# Reshaping a minibinder against ribonuclease P protein component

Target, ribonuclease P protein component: MVEGLLKTEEPKGESGFRPPKVTLKRLTRPEIRNVFEKGRKVLSSAFVLFFIESRASTPPSYSIQVKKKLGTAAERNRTKRIFREALQRHKLLLKGYQLILIPRSDSKGIGLNDAVDQVMKIFLGMQRKK

Starting binder: EEEEELLTAEEIIEYVVEEMRYIMKVENTTTLSRSTYEFLLNLLIDLARESGLEGDLEELERRVWERYQKVVEEAKAKAAQ

Predicted complex (target, then binder):
């Protein structure tokens, strides 16, 4: 069931099936400005997301902005890594999006599975607003 | 390059099907909404295009539909526990 929710192994590939490598690109400064100015905003319990849909954009582009208030440098780095991995898990679904993810301060202890689920739930909500 | 690997038809279908399972798990449902299914078809189209399989899209869509029906049966059986 969910007993193996978090594999402790460091997998070389994402799963037993290796999908194509779609590299998540980082947004440039002008792209970040554009997403904040023209993008839409959605909230989850774990983060705030700003996004804009770009036509046939492949690969997806992102920025994860962790506020200093969230915690120590180690906590901020861990949180950034967790959300980067969550975005990576859904990278093929995120094609055509430019997005900025801002973790909420009370999410510094979030586990990877919860982050992955939150990203999926937000993305499904984004699809319904089209 | 190593970053852009071509997928076979089977690999594309398996990827889309696994996303179906995950979405149903996250939403705690046994079926997909029409809009969610259409989104997954767009994912199929994108993957096929990137792998040079645009000429097979009708067949791929048909095969995904057949797999979706099985995934729905699996989800319903699991929910009945």
């Amino acid at each position: 069931m969910v007993e193996g929710l978090l594999k402790t192994e460091e997998p070389k590939g994402e799963s037993g099936f290796r999908p194509p490598k779609v590299t998540l690109k980082r947004l440039t400064r002008p792209e970040i400005r554009n997403v904040f100015e023209k993008g839409r905003k959605v909230l989850s319990s774990a983060f705030v997301l700003f996004f804009i849909e770009s036509r046939a954009s492949t690969p997806p582009s992102y920025s994860i902005q962790v506020k200093k208030k969230l915690g120590t440098a180690a906590e901020r780095n861990r949180t950034k890594r967790i959300f980067r991995e969550a975005l990576q898990r859904h990278k093929l679904l995120l094609k055509g999006y430019q997005l900025i993810l801002i973790p909420r301060s009370d999410s510094k202890g979030i586990g990877l599975n919860d982050a992955v689920d939150q990203v999926m739930k937000i993305f499904l909500g984004m699809q319904r607003k089209k | 390059e190593e970053e852009e690997e071509l997928l076979t038809a089977e690999e594309i279908i398996e990827y889309v099907v696994e996303e179906m399972r995950y979405i149903m798990k996250v939403e705690n449902t046994t079926t997909l909404s029409r809009s969610t299914y259409e989104f997954l078809l767009n994912l199929l189209i994108d993957l096929a295009r990137e792998s040079g399989l645009e000429g097979d899209l009708e067949e791929l869509e048909r095969r995904v539909w057949e797999r979706y029906q099985k995934v729905v049966e699996e989800a319903k059986a699991k929910a009945a526990q």

All structures and binding effects described here are predictions, not measurements.

## Glutamate 3 to tyrosine, glutamate 11 to tyrosine, glutamate 27 to serine

These binder substitutions are disfavored by the calculation, so the starting design remains the reference. Originally, Glu3 and Glu11 graze target Lys21 and Phe17, respectively, while Glu27 rests against target Leu124. The variant cannot be placed reliably, leaving the cause open.

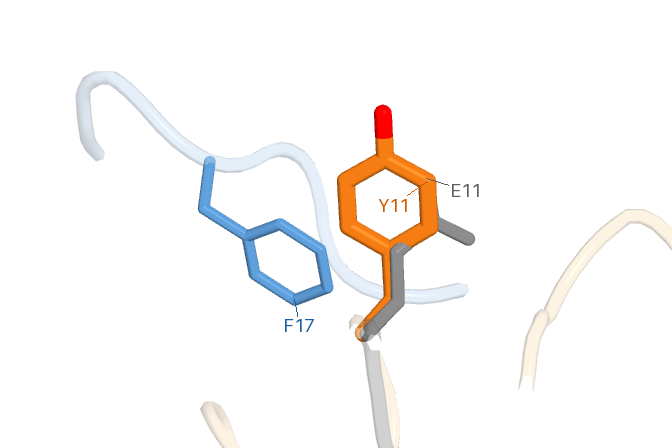
Glutamate 11 to tyrosine, overlaid on the reference pose near target Phe17, with the old side chain gray, the new one orange and target residues blue. Only one of the repeated predictions is pictured each time, with dashes for its possible hydrogen bonds; the text counts only contacts that most of the models share.

## Tyrosine 15 to lysine, valine 26 to isoleucine, phenylalanine 39 to glutamate

Predicted affinity falls. In the reference, Tyr15 meets target Phe17 and Leu92, Val26 meets target Asp117, Met120 and Lys121, and Phe39 meets target Phe123 and Gln127. No dependable pose emerges, but charged groups plausibly suit these largely nonpolar partners less than aromatic rings do.

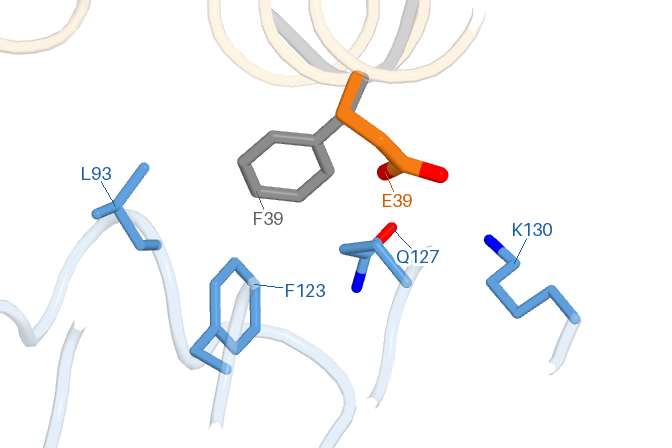
Phenylalanine 39 to glutamate, overlaid near target Leu93, Phe123 and Gln127.

## Leucine 7 to phenylalanine, glutamate 19 to threonine, serine 35 to aspartate

This variant is predicted to be tolerated, without a gain, and is not kept. The reference's loop residue Leu7 lies against target Pro20, Glu19 touches target Leu93, and Ser35 has no lasting partner. The new contacts are uncertain.

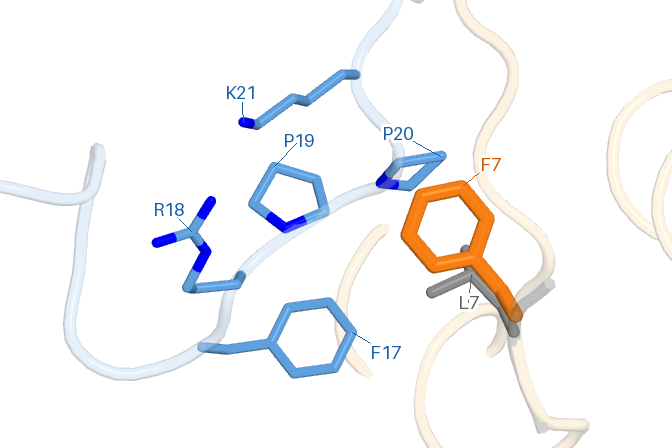
Leucine 7 to phenylalanine, overlaid near target Phe17 and Pro20.

## Tyrosine 15 to phenylalanine, glutamate 27 to tryptophan, leucine 47 to valine

The modelled interface deteriorates. Binder Tyr15 and Leu47 both contact target Leu92 in the reference. Shortening residue 47 might loosen that packing, and tryptophan might crowd target Leu124, but there is no trustworthy pose to check either idea.

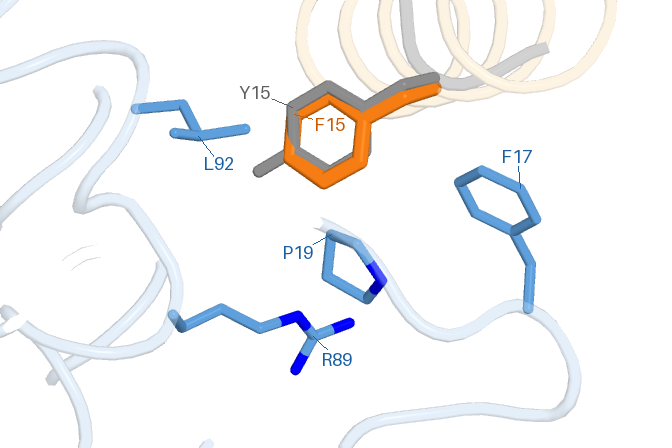
Tyrosine 15 to phenylalanine, overlaid near target Phe17 and Leu92.

## Glutamate 11 to lysine, tyrosine 22 to valine, leucine 43 to aspartate

The combination is predicted to be damaging. Binder Tyr22 lies across target His90, Val116, Asp117 and Met120, hydrogen bonding to the aspartate, while Leu43 skims target Leu92 and Leu93. The variant's placement is unresolved, though a carboxylate beside two leucines is probably costly.

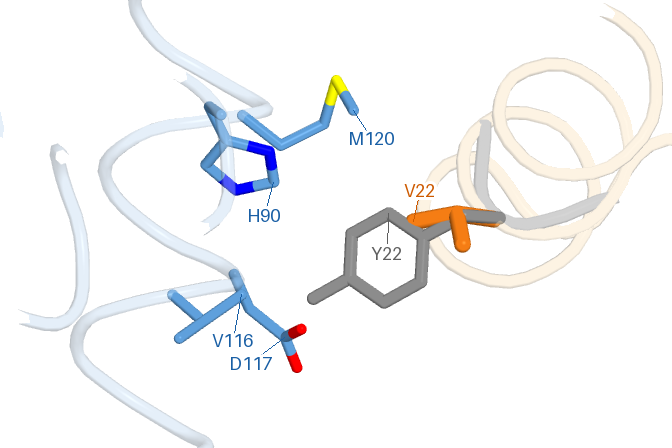
Tyrosine 22 to valine, overlaid near target His90, Val116, Asp117 and Met120.

## Tyrosine 15 to glutamine, tyrosine 22 to valine, leucine 43 to phenylalanine

Predicted affinity rises, and this variant becomes the reference. On the binder's first helix, Gln15 keeps target Leu92 but releases Phe17, and Val22 keeps target Val116 and Met120 but loses His90 and the Asp117 hydrogen bond. On the second helix, Phe43 still only skims target Leu92 and Leu93.

The binder also shifts: Glu19 now hydrogen bonds to target His90, Lys25 reaches target Asp117, and Glu27 forms a salt bridge with target Arg128. These gains may outweigh the losses, though no single substitution can be credited. Val22 also appears in the preceding, disfavored variant, so the accompanying changes matter.

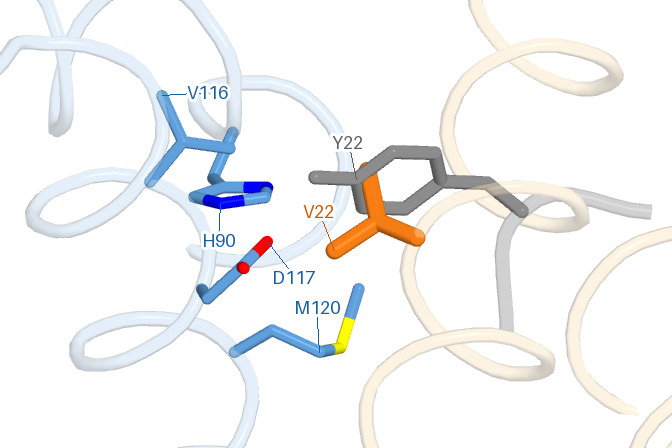
Tyrosine 22 to valine beside target His90, Val116, Asp117 and Met120.

## Glutamate 19 to asparagine

The calculation disfavors this substitution relative to the new reference. Binder Glu19 hydrogen bonds to target His90 and nestles against target Leu93 and Met120. Shorter, neutral asparagine may be unable to do both, although its pose is uncertain.

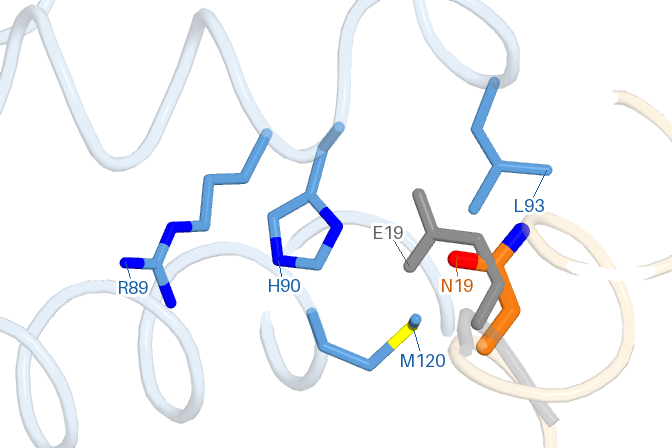
Glutamate 19 to asparagine near target His90, Leu93 and Met120.

## Glutamate 5 to lysine, valine 26 to tryptophan, glutamate 27 to isoleucine

Predicted affinity falls sharply, and no reliable pose is found. Binder Glu5 only brushes target Pro20 and Lys21, making the helix substitutions likelier causes. Tryptophan may overfill valine's place against target Asp117, Met120 and Lys121, and isoleucine cannot preserve the salt bridge to target Arg128.

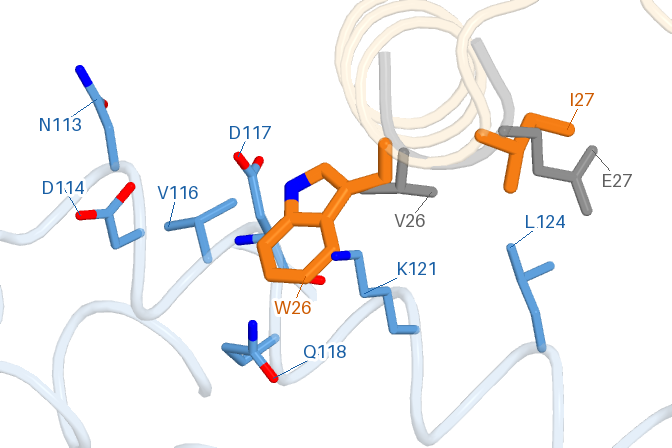
Valine 26 to tryptophan and glutamate 27 to isoleucine, overlaid near target Asp117, Lys121 and Leu124.

## Glutamate 5 to aspartate, glutamate 18 to alanine, glutamate 19 to arginine

The modelled interface deteriorates severely. Binder Glu5 is peripheral and Glu18 has no stable contact, so suspicion falls on position 19. A longer, positive side chain there could disrupt the hydrogen bond to target His90, but the new geometry is unresolved.

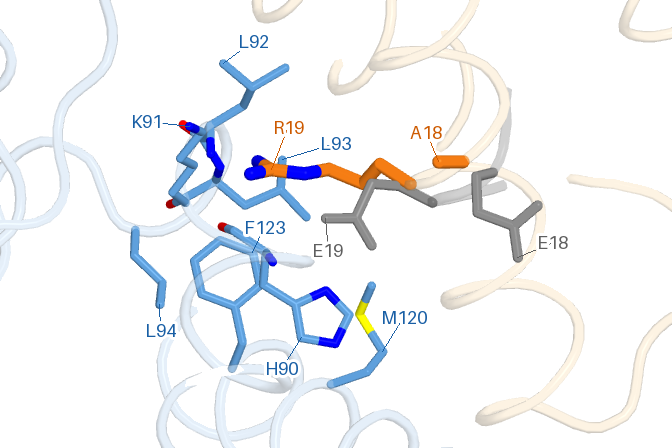
Glutamate 19 to arginine and glutamate 18 to alanine, overlaid near target His90, Leu93 and Met120.

## Valine 16 to threonine

This substitution is predicted to be damaging. Binder Val16 has no persistent target partner and the variant has no dependable pose, so contacts do not explain the result. A hydroxyl replacing a methyl group might disturb the binder's own packing.

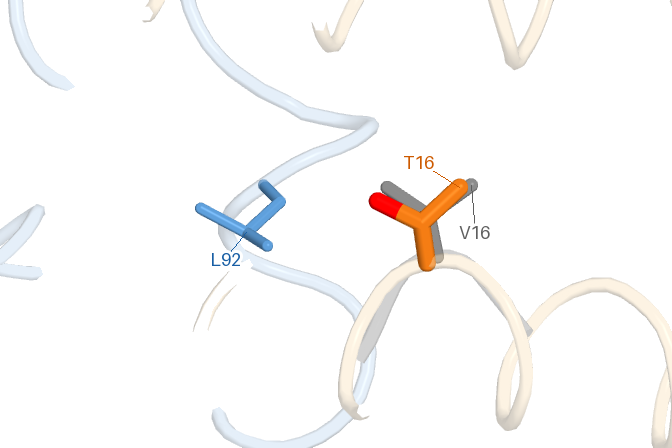
Valine 16 to threonine, shown with target Leu92.

## Valine 26 to tyrosine

The calculation strongly disfavors this variant. Compact Val22's helical neighbor Val26 fits against target Asp117, Met120 and Lys121, whereas tyrosine yields no convincing placement. This lone substitution suggests there is little room for a large ring, consistent with the earlier tryptophan variant.

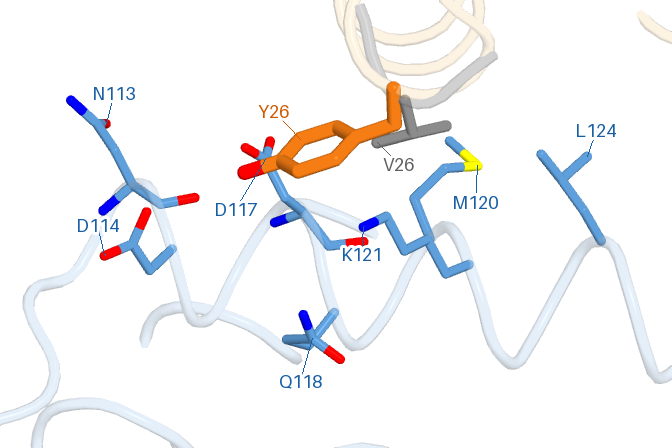
Valine 26 to tyrosine, overlaid near target Asp117, Met120 and Lys121.

## Glutamate 5 to glutamine, glutamate 19 to isoleucine, phenylalanine 43 to tyrosine

Predicted affinity drops steeply. Isoleucine cannot reproduce binder Glu19's hydrogen bond to target His90, and Tyr43 would bring a hydroxyl toward target Leu92 and Leu93. With the pose undetermined, either could contribute.

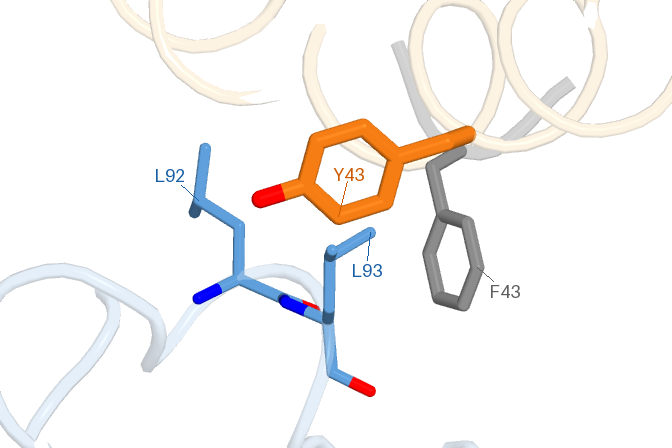
Phenylalanine 43 to tyrosine, overlaid near target Leu92 and Leu93.

## Glutamate 18 to methionine

The modelled interface improves, and Met18 joins the reference. Where glutamate has no steady partner, methionine lightly touches target Arg89 and His90. The pose adjusts, bringing binder Val22 against His90 too. A flexible, uncharged side chain may let the first helix settle more snugly.

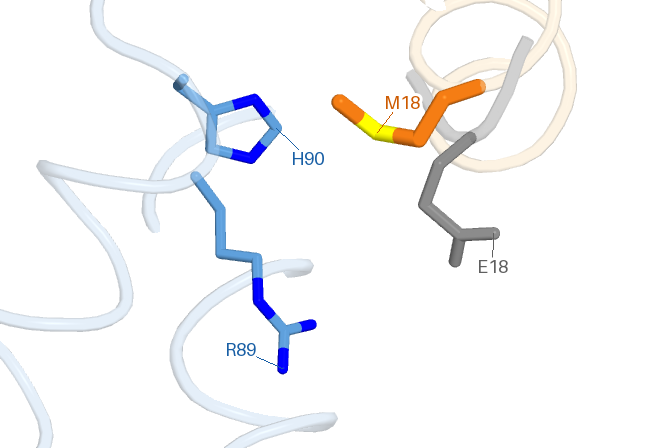
Glutamate 18 to methionine beside target Arg89 and His90.

## Glutamate 4 to methionine, glutamate 19 to lysine, valine 22 to phenylalanine

These substitutions are predicted to be highly damaging. Binder Glu4 merely grazes target Lys21 and Val22. More plausibly, reversing the charge at position 19 upsets the bond to target His90, or phenylalanine crowds target His90, Val116 and Met120. No reliable pose distinguishes these explanations.

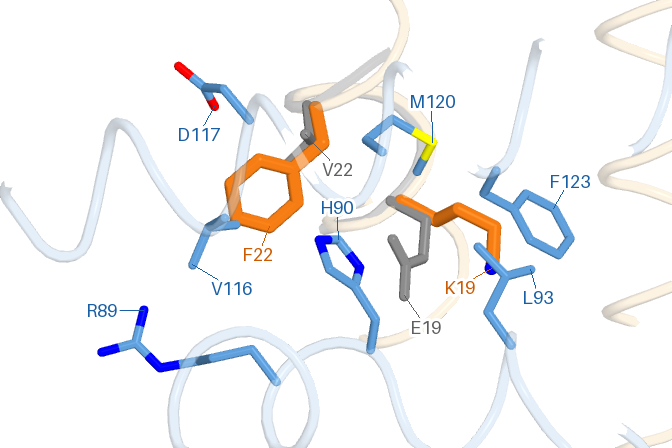
Glutamate 19 to lysine and valine 22 to phenylalanine, overlaid near target His90, Val116 and Met120.

## Glutamate 14 to aspartate, lysine 25 to arginine, glutamate 54 to alanine

This variant is favored by the calculation and becomes the reference. As the pose shifts, binder position 14, previously unengaged, meets target Phe17. Arg25 retains lysine's salt bridge to target Asp117 and adds one to target Glu14, plausibly because its broad guanidinium group can span both carboxylates. Binder loop position 54 stays out of contact. The individual contributions cannot be separated.

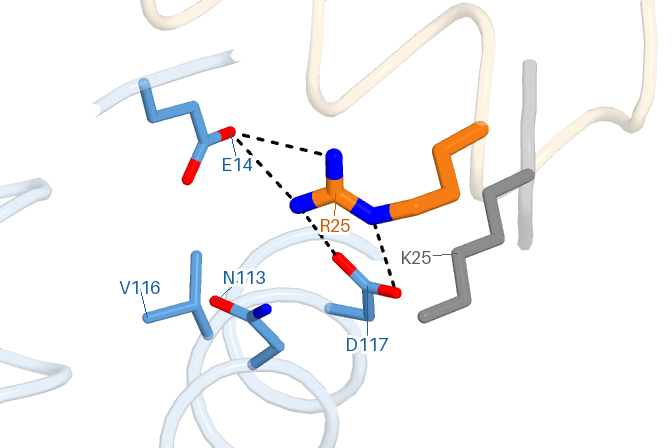
Lysine 25 to arginine beside target Glu14 and Asp117.

## Threonine 29 to valine, threonine 30 to valine, tryptophan 65 to histidine

The substitutions are predicted to be advantageous and are kept. Binder positions 29 and 30 lie in a loop and 65 in the third helix, and none steadily touches the target before or after. Contacts do not explain the gain, which might arise within the binder's fold.

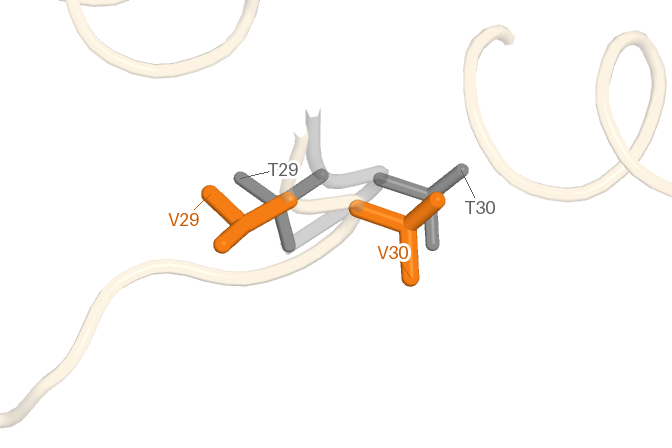
Threonine 29 to valine and threonine 30 to valine, with no target residue near enough to draw.

## What the target wants from a binder

This last variant is the best overall, with a confidently modelled interface and predicted binding far better than the starting design's.

Final binder: EEEEELLTAEEIIDQVVMEMRVIMRVENVVTLSRSTYEFLLNFLIDLARESGLAGDLEELERRVHERYQKVVEEAKAKAAQ

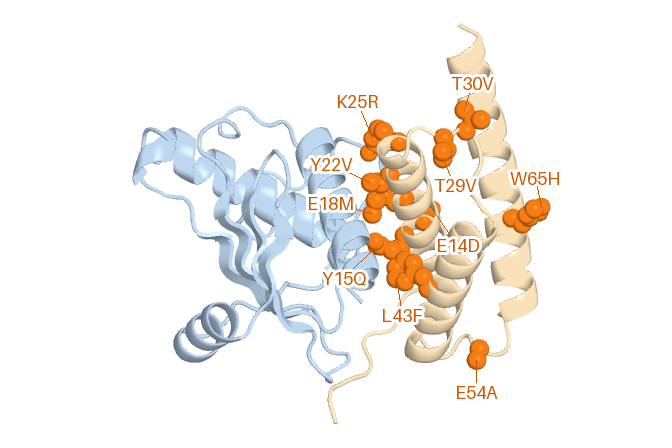
The final complex, with the target pale blue, the binder pale orange and side chains that differ from the start as orange spheres.

The predictions favor a first helix with glutamate at 19, hydrogen bonding to target His90, and compact valines at 22 and 26 against target Met120. Around them, binder Met18 lies against target Glu14, Phe17, Arg89 and His90, Gln15 hydrogen bonds to the backbone of target Arg89, and Arg25 pairs with target Glu14 and Asp117.

On the second helix, they favor nonpolar Phe39, Phe43 and Leu47 over the target patch of Leu92, Leu93 and Phe123, with acidic Glu50 meeting target Lys95.

The calculations argue against replacing binder Glu19 once its hydrogen bond forms, putting a large aromatic at 26, or putting threonine at 16. Negative charges at 39 and 43 also look unfavorable, though that evidence comes only from combined substitutions.